# Reading an antibody interface with ThiS

The target is the bacterial thiamine biosynthesis protein ThiS: MNLIINGENREIIHSSTVLELLQELSLNPEITIVERNLEIVGKELYGNEPIAAGDAIEIIRFMGGG

The starting binder is an antibody Fv: VH: QVQLQQSGGGLVQPGGSMKIFCAASGFSFSLTIMDWVRQSPEKGLEWVAEIFSFLSDYETYYAESVKGRFTITRDDSKSRMSLQMNSLRAEDTGIYYCSGQLNFGLYWGQGTTVTVSS VL: DIQLTQTPLSLPVSLGDQASISCRSSQSLQLLFGLNLLHWYLQKPGQSPKLLIYKASKRESGVPDRFSGSGSGTDFTLKISSVEAEDLGVYFCSQSLSPFTFGGGTKLEIK

Here is the predicted structure of the unmutated complex.
């Protein structure tokens, strides 16, 4: 499916949830904040939050200790 | 099929410079975190450098042993990654692997040998 | 940095034997959602490393089911249920929680 990820249209092959997307991209979910369609997705919801074609996804990664 | 084709390498004198390259195909390179890992008899497998995708503003990280001497870069339009190595030392000798992260695991290129010797 | 200790360093076997390789981490590699950022690679003679097992227990595409990975947190095991000649080489564990580090390797070789 095609998503808009950090403002860029990209094809994602094997993901149907936010958690699966982060894993596919090798991004640590504990230090990664995801907005889906301008709403922050709570970390407890990553495993169940669906992604759909045309979704606008904003990914923000940070190292711990902040 | 993931393919990482490396080029460059060879013999260089201490204090010299060299650039090595990695050409990628079979995956979404622009979304992929890329790494260089080297292998030597003395230290085994040793992580060298990492470059994130545009999702983290192409941020770069380096092993302390190479910081300030090595520069990792990428060109997403060409699906290519490079490592510029300056002020080379004998301990930089080894086989350098281009690597890409998919589901946190590493996929490896064929390796290229860098020999730093008088 | 996270240190990975592999045992044994050398594992001589006969074909058809079961083999077991241990990797112990100096820190927990377990994250939320049951993620364990520990991976196994096989480097056959003259080749680059190849991914066998990712996230502790997931087999990479094309890896035979005689390979299995287990463990969580700090203690991880790779098992080969019946060793074949093509399994010979050096096995490495690696972690991806911090800047990558690698185990020292386990050489699987015929007696």
């Amino acid at each position: 499916m095609n998503l808009i990820i950090n403002g860029e249209n990209r094809e994602i092959i094997h993901s149907s949830t936010v958690l699966e997307l982060l894993q596919e991209l090798s991004l640590n979910p504990e230090i990664t904040i995801v907005e889906r369609n301008l709403e922050i997705v709570g970390k407890e919801l990553y495993g169940n939050e669906p992604i759909a074609a045309g979704d606008a996804i904003e990914i923000i990664r940070f190292m711990g200790g902040g | 099929q993931v393919q990482l084709q490396q080029s460059g390498g060879g013999l260089v004198q201490p204090g010299g410079s060299m650039k090595i390259f990695c050409a990628a195909s079979g995956f979404s390179f622009s979304l992929t975190i890329m790494d260089w890992v080297r292998q030597s008899p003395e230290k085994g497998l040793e992580w060298v450098a990492e470059i994130f995708s545009f999702l983290s503003d192409y941020e770069t990280y380096y092993a302390e042993s190479v910081k300030g001497r090595f520069t990792i870069t990428r060109d997403d339009s060409k699906s290519r990654m490079s490592l510029q190595m300056n002020s080379l030392r004998a301990e930089d000798t080894g086989i350098y692997y281009c690597s890409g992260q998919l589901n946190f695991g590493l996929y490896w290129g064929q390796g290229t040998t860098v020999t730093v010797s008088s | 940095d996270i240190q990975l200790t592999q045992t044994p360093l050398s594992l001589p076997v006969s074909l058809g034997d079961q083999a077991s390789i241990s990797c112990r981490s100096s820190q927990s590699l377990q994250l939320l959602f049951g993620l364990n950022l520990l991976h196994w690679y096989l480097q056959k003679p003259g080749q680059s490393p190849k991914l066998l097992i990712y996230k502790a227990s997931k087999r990479e595409s094309g890896v035979p089911d005689r390979f299995s990975g287990s463990g969580s947190g700090t203690d991880f095991t790779l098992k080969i249920s019946s060793v074949e000649a093509e399994d010979l080489g050096v096995y490495f564990c690696s972690q991806s929680l911090s800047p990558f580090t690698f185990g020292g390797g386990t050489k699987l070789e015929i007696k």

The site runs from strands bearing Ile5, Glu8, Arg10, Ile59 and Arg61, across helical residues including Leu19, Gln23, Leu25 and Tyr46, to a loop spanning Ser26 to Glu30. All structures and binding effects here are computed, and none has been tested experimentally.

Binder residues are marked VH or VL and numbered sequentially along each chain; unmarked residues belong to ThiS. Each candidate adds one mutation to the parent, the best design so far.

## Arg61 and the patch around Pro29

In CDR-H2, VH Ser56 hydrogen-bonds to Arg61. What does S56T do?

The candidate is predicted to bind more tightly and becomes the parent. Threonine packs against Arg61 in place of the hydrogen bond, and VH Gln101 gains a backbone hydrogen bond with Ser26. The added methyl group may suit arginine's long side chain.

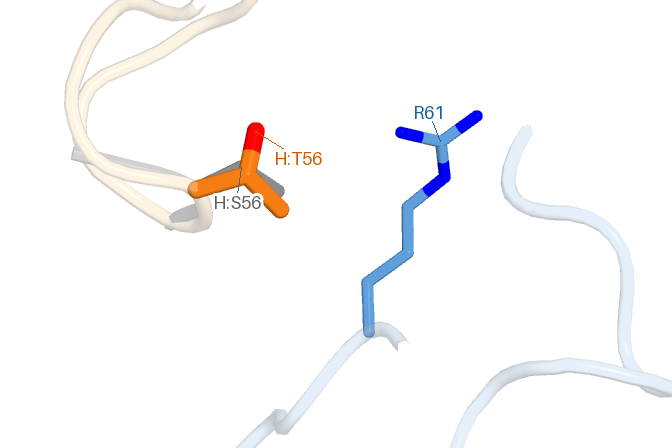
VH S56T beside Arg61, with the old side chain gray, the new one orange and target residues blue. Throughout, dashed lines are the polar contacts of just the one model drawn; a bond that most other predictions lack is treated as absent in the text.

VL Phe33, in CDR-L1, rests against Leu19, Pro29 and Tyr46. How does F33V fare?

Predicted affinity falls sharply, so phenylalanine stays. The candidate yields no reliable model of the complex. Valine is probably too short to span this hydrophobic patch.

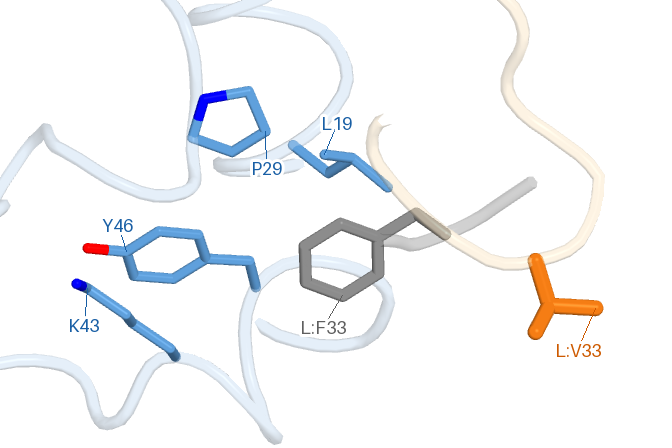
VL F33V overlaid on the parent's pose, with Leu19, Pro29, Lys43 and Tyr46.

Nearby, VL Leu35 touches Gln23 and Pro29. What follows from L35W?

Computed binding goes up, and the mutation is carried forward. Tryptophan keeps both partners and reaches Leu19, suggesting that its broad ring covers more of the patch. Gln23 also gains contacts with VH Asn103 and VL Lys55, while VH Phe104 loses Asn28.

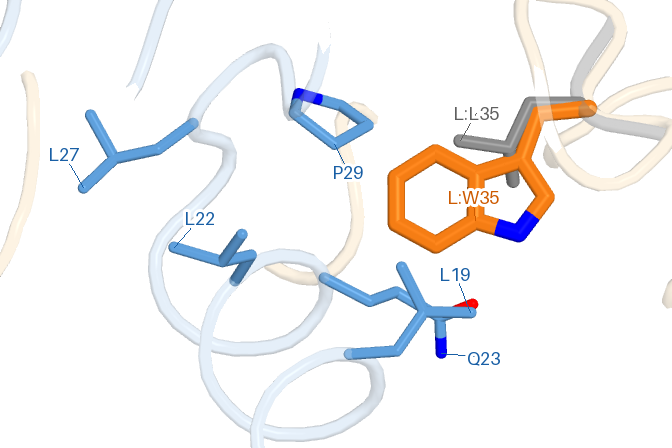
VL L35W with Leu19, Leu22, Gln23, Leu27 and Pro29.

## The heavy-chain loops

VH Phe52 lies against Arg61. What is the effect of F52E?

The mutation is predicted to be tolerated, without a gain, and the parent stands. Glutamate forms a salt bridge with Arg61, but VH Phe54 loses Arg10 and VH Tyr61 loses Met63. The charge pair may merely offset the lost packing.

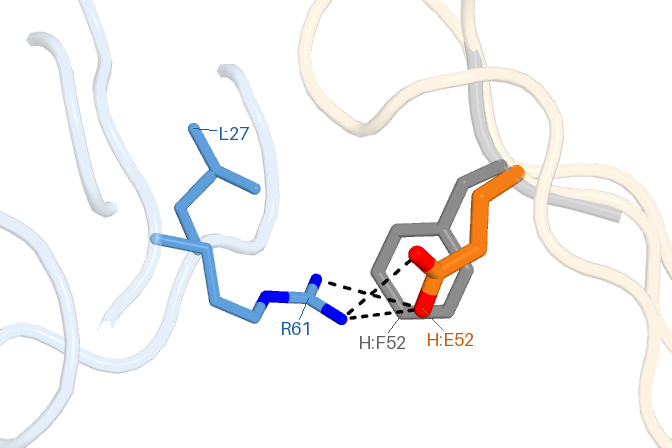
VH F52E with Leu27 and Arg61.

VH Leu55 contacts Ile5, Asn6 and Leu25, with a backbone hydrogen bond to Asn6. How does L55V compare?

Predicted affinity rises, making this the new parent. Valine retains Ile5 and the hydrogen bond, and trades packing on Asn6 and Leu25 for Ile59. A compact, branched side chain seems to sit better against these strand isoleucines.

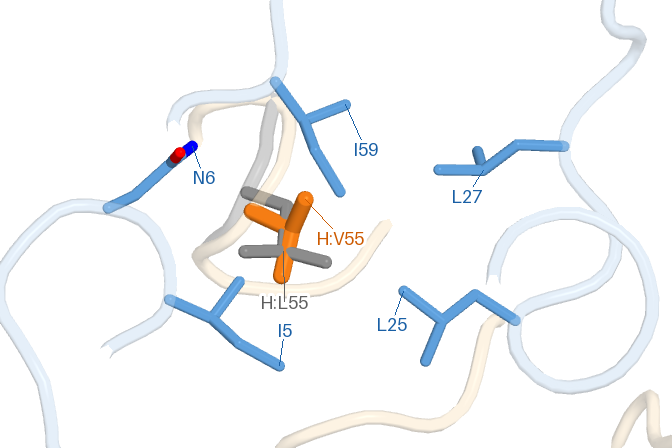
VH L55V with Ile5, Asn6, Leu25, Leu27 and Ile59.

In CDR-H3, VH Phe104 packs against Gln23, Ser26 and Leu27 and makes a backbone hydrogen bond with Ser26. What happens with F104H?

Computed binding holds level, and the parent is unchanged. Histidine preserves these contacts, and VH Gln101 picks up a backbone hydrogen bond with Ser26. This partly polar surface apparently accepts a more polar ring.

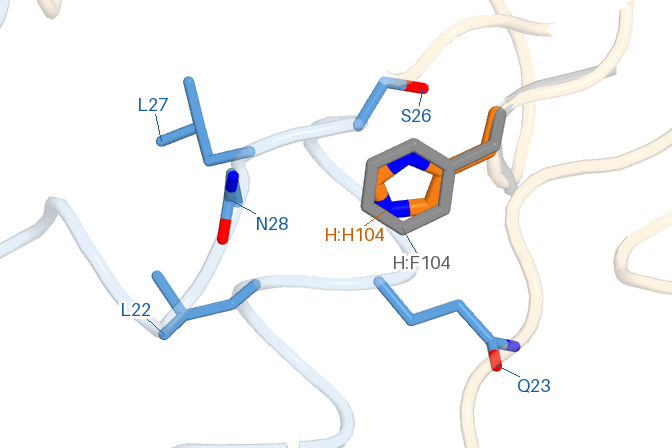
VH F104H with Leu22, Gln23, Ser26, Leu27 and Asn28.

VH Leu31, in CDR-H1, sits against Arg10 and Leu25. What does L31Y bring?

It is predicted to be severely damaging and is dropped. No dependable pose emerges, so the cause is uncertain, though tyrosine may be too large for the space.

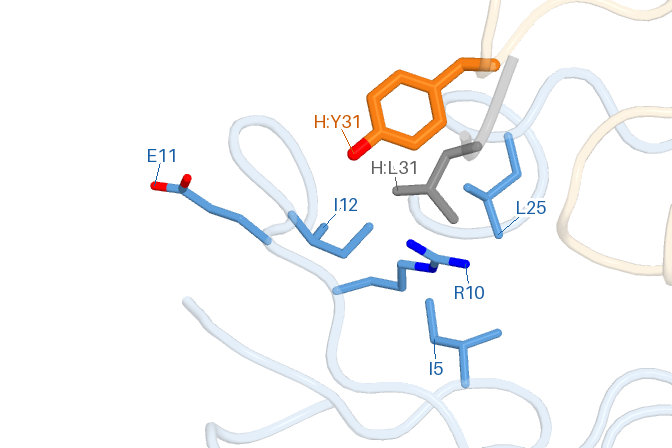
VH L31Y with Ile5, Arg10, Glu11, Ile12 and Leu25.

And what of L31F, replacing the same VH leucine between Arg10 and Leu25?

This candidate is predicted to bind far more weakly, so leucine remains. The ring touches Ile5 and Arg10 but not Leu25, and the pose shifts, with VH Phe54 losing Arg10 and VH Val55 losing Ile5. Taken together, the two aromatic candidates implicate ring bulk more than tyrosine's hydroxyl.

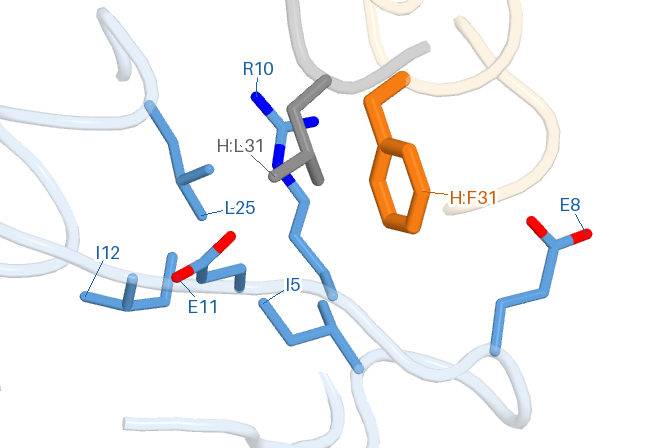
VH L31F with Ile5, Glu8, Arg10, Glu11, Ile12 and Leu25.

## Along the Ser26 to Glu30 loop

On the light chain, VL Leu31 packs against Asn28 and Glu30. How does L31S turn out?

Computed binding drops steeply, and the mutation is discarded. Serine touches only Glu30. Although the target residues here are polar, covering the loop likely takes a larger, nonpolar side chain.

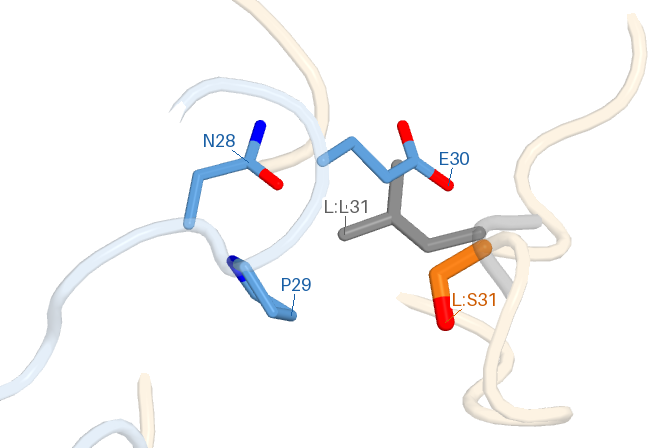
VL L31S with Asn28, Pro29 and Glu30.

Back at VH Phe104, which meets Gln23, Ser26 and Leu27, what does F104V change?

Predicted affinity barely moves, and the parent is retained. Valine keeps Gln23 and Ser26, including the backbone bond, but loses Leu27. VH Gln101 replaces VH Asn103 in bonding to Ser26, while VL Leu31 loses Asn28 and VL Lys55 stops packing on Gln23. A ring appears dispensable here.

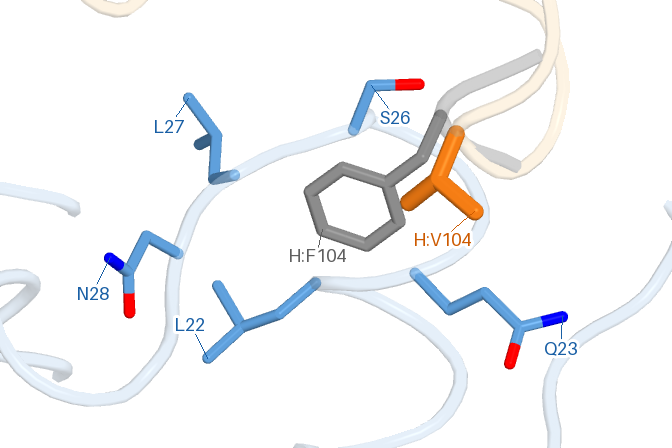
VH F104V with Leu22, Gln23, Ser26, Leu27 and Asn28.

With the same VH phenylalanine against Gln23, Ser26 and Leu27, how does F104W do?

It is predicted to bind much more weakly and is set aside. Tryptophan keeps the old contacts and adds Asn28, so the contacts do not explain the loss. The switch from VH Asn103 to VH Gln101 at Ser26 recurs, but valine tolerates that. The position may simply have a size limit.

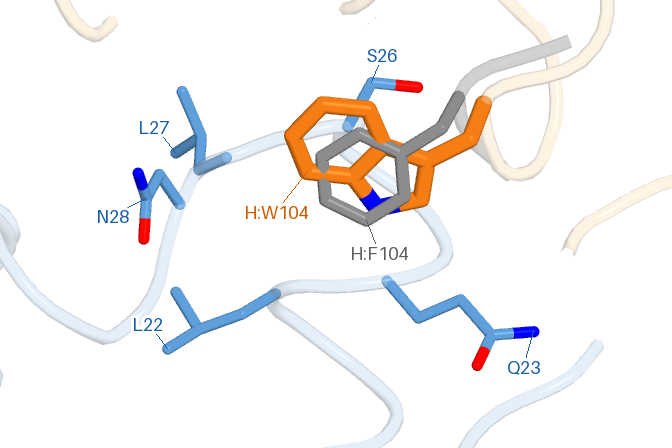
VH F104W with Leu22, Gln23, Ser26, Leu27 and Asn28.

## Across the strands and neighboring loops

VH Val55 touches Ile5 and Ile59 and makes a backbone hydrogen bond with Asn6. What comes of V55P?

Computed binding goes down, so valine stays. Proline keeps these interactions, while VH Phe54 gains Asn6 and VH Thr56 gains Leu27. Nothing in those contacts accounts for the decline; proline's constrained backbone may strain CDR-H2.

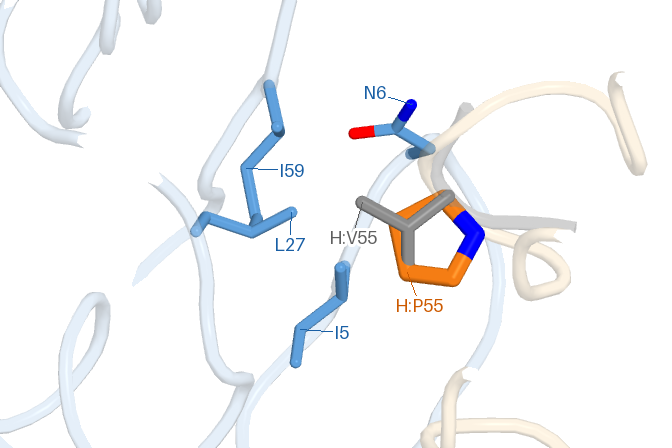
VH V55P with Ile5, Asn6, Leu27 and Ile59.

VH Glu59 forms a salt bridge with Arg61. Does E59D make a difference?

Predicted affinity is essentially unchanged, and glutamate is kept. Aspartate makes the same bridge, perhaps because the flexible arginine can accommodate either length of acid.

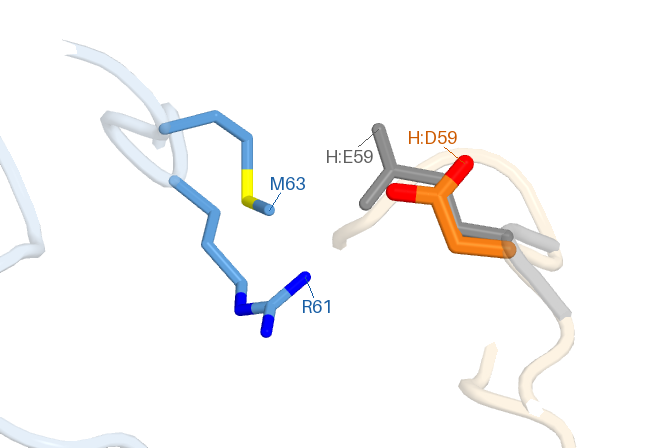
VH E59D with Arg61 and Met63.

In CDR-H1, VH Ile33 leans on Ser26. What results from I33S?

The mutation is predicted to be damaging and is not adopted. Serine makes no consistent contact with ThiS. Isoleucine's bulk probably supplies the reach, and may also support the surrounding antibody loops.

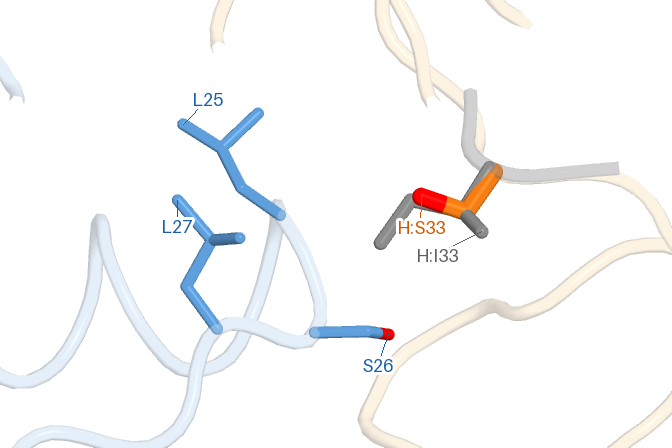
VH I33S with Leu25, Ser26 and Leu27.

VL Leu32 packs on Glu30 and makes a backbone hydrogen bond with it. Where does L32S leave binding?

Computed binding stays about the same, as does the parent. Serine keeps both interactions and adds a side-chain hydrogen bond to Glu30. That bond may be worth little in competition with water, while the backbone bond needs no particular side chain.

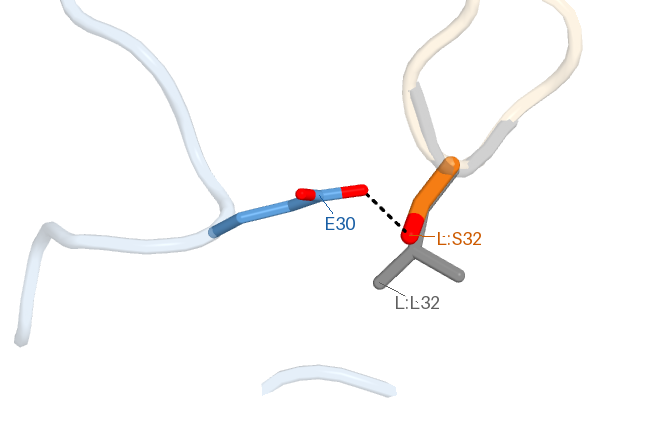
VL L32S with Glu30.

VH Phe54 lies across Glu8 and Arg10. What does F54M do?

Predicted affinity falls a long way, and phenylalanine is retained. Methionine touches Glu8 but loses Arg10. A flat ring can stack against arginine, which a flexible chain probably cannot match. Lost contact alone is an incomplete explanation, since VH F52E breaks this contact too with no net predicted cost.

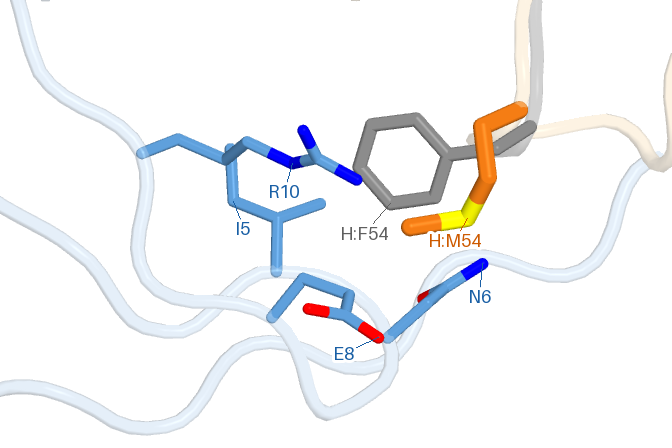
VH F54M with Ile5, Asn6, Glu8 and Arg10.

VH Ser30 hydrogen-bonds to Arg10. How does S30D compare?

It is predicted to be tolerated but no better, so serine stays. Aspartate packs against Arg10 and forms a salt bridge. The cost of stripping water from the charges may cancel their attraction.

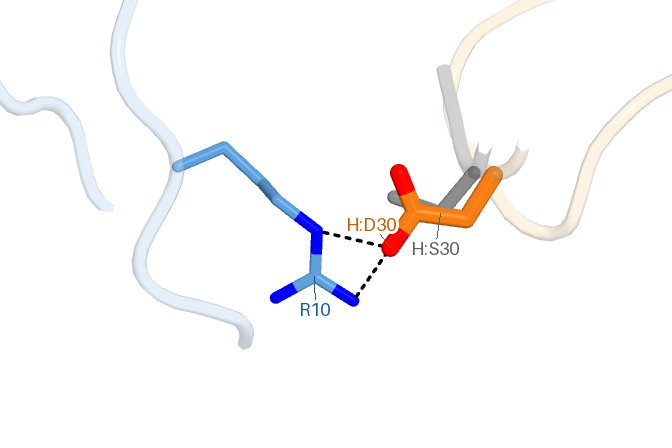
VH S30D with Arg10.

Returning to VL Leu31, against Asn28 and Glu30, what is the effect of L31I?

The candidate is predicted to bind about as tightly as the parent, which stands. Isoleucine keeps Glu30 and exchanges Asn28 for Pro29. Set beside serine, this suggests that nonpolar bulk matters more than touching Asn28 itself.

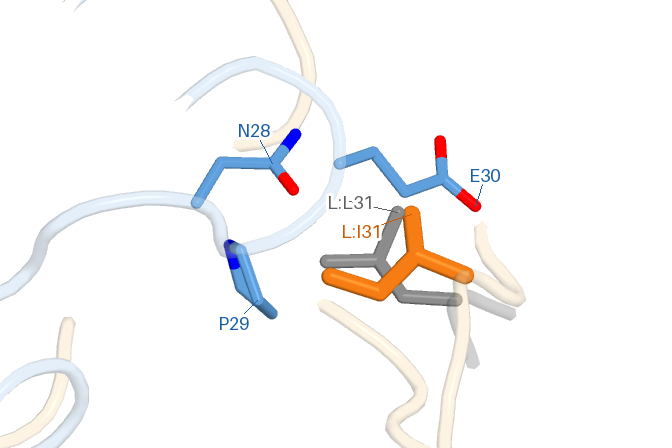
VL L31I with Asn28, Pro29 and Glu30.

## The whole interface

The best design combines VH S56T/L55V with VL L35W. Its interface is modeled with confidence, and it is predicted to bind far more tightly than the starting Fv.

Its sequence is: VH: QVQLQQSGGGLVQPGGSMKIFCAASGFSFSLTIMDWVRQSPEKGLEWVAEIFSFVTDYETYYAESVKGRFTITRDDSKSRMSLQMNSLRAEDTGIYYCSGQLNFGLYWGQGTTVTVSS VL: DIQLTQTPLSLPVSLGDQASISCRSSQSLQLLFGWNLLHWYLQKPGQSPKLLIYKASKRESGVPDRFSGSGSGTDFTLKISSVEAEDLGVYFCSQSLSPFTFGGGTKLEIK

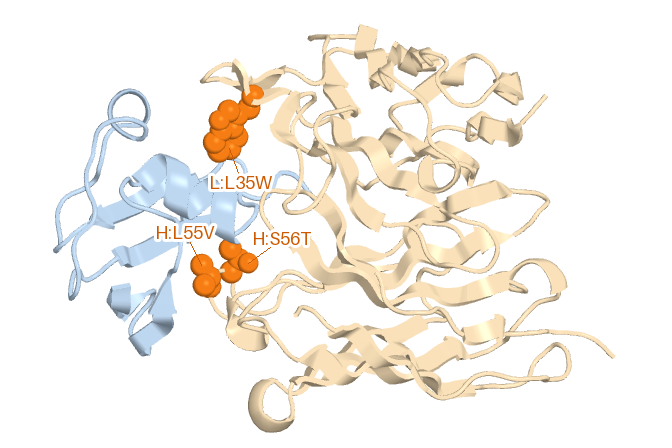
The final complex, with ThiS pale blue, the Fv pale orange and the mutated side chains as orange spheres.

The predictions favor large aromatics over the Leu19 and Pro29 patch, namely VL Phe33 and VL Trp35, and another, VH Phe54, across Glu8 and Arg10. They favor compact, branched side chains in CDR-H2: VH Val55 against Ile5 and Ile59, and VH Thr56 against Arg61. Medium aliphatic residues suit the other packing positions, with leucine at VH 31, isoleucine at VH 33, and either at VL 31.

There is more latitude elsewhere. VH 104 accepts phenylalanine, histidine or valine, and VL 32 accepts leucine or serine, all preserving their backbone hydrogen bonds to the Ser26 to Glu30 loop. Either acid at VH 59 pairs with Arg61, while new salt bridges from VH 30 or VH 52 bring no predicted gain.

The changes to avoid, by these predictions, are aromatic rings at VH 31, tryptophan at VH 104, proline at VH 55, methionine at VH 54, valine at VL 33, and serine at VL 31 or VH 33. Overall, the models favor side chains sized to their patch of ThiS over simply adding charge or contacts.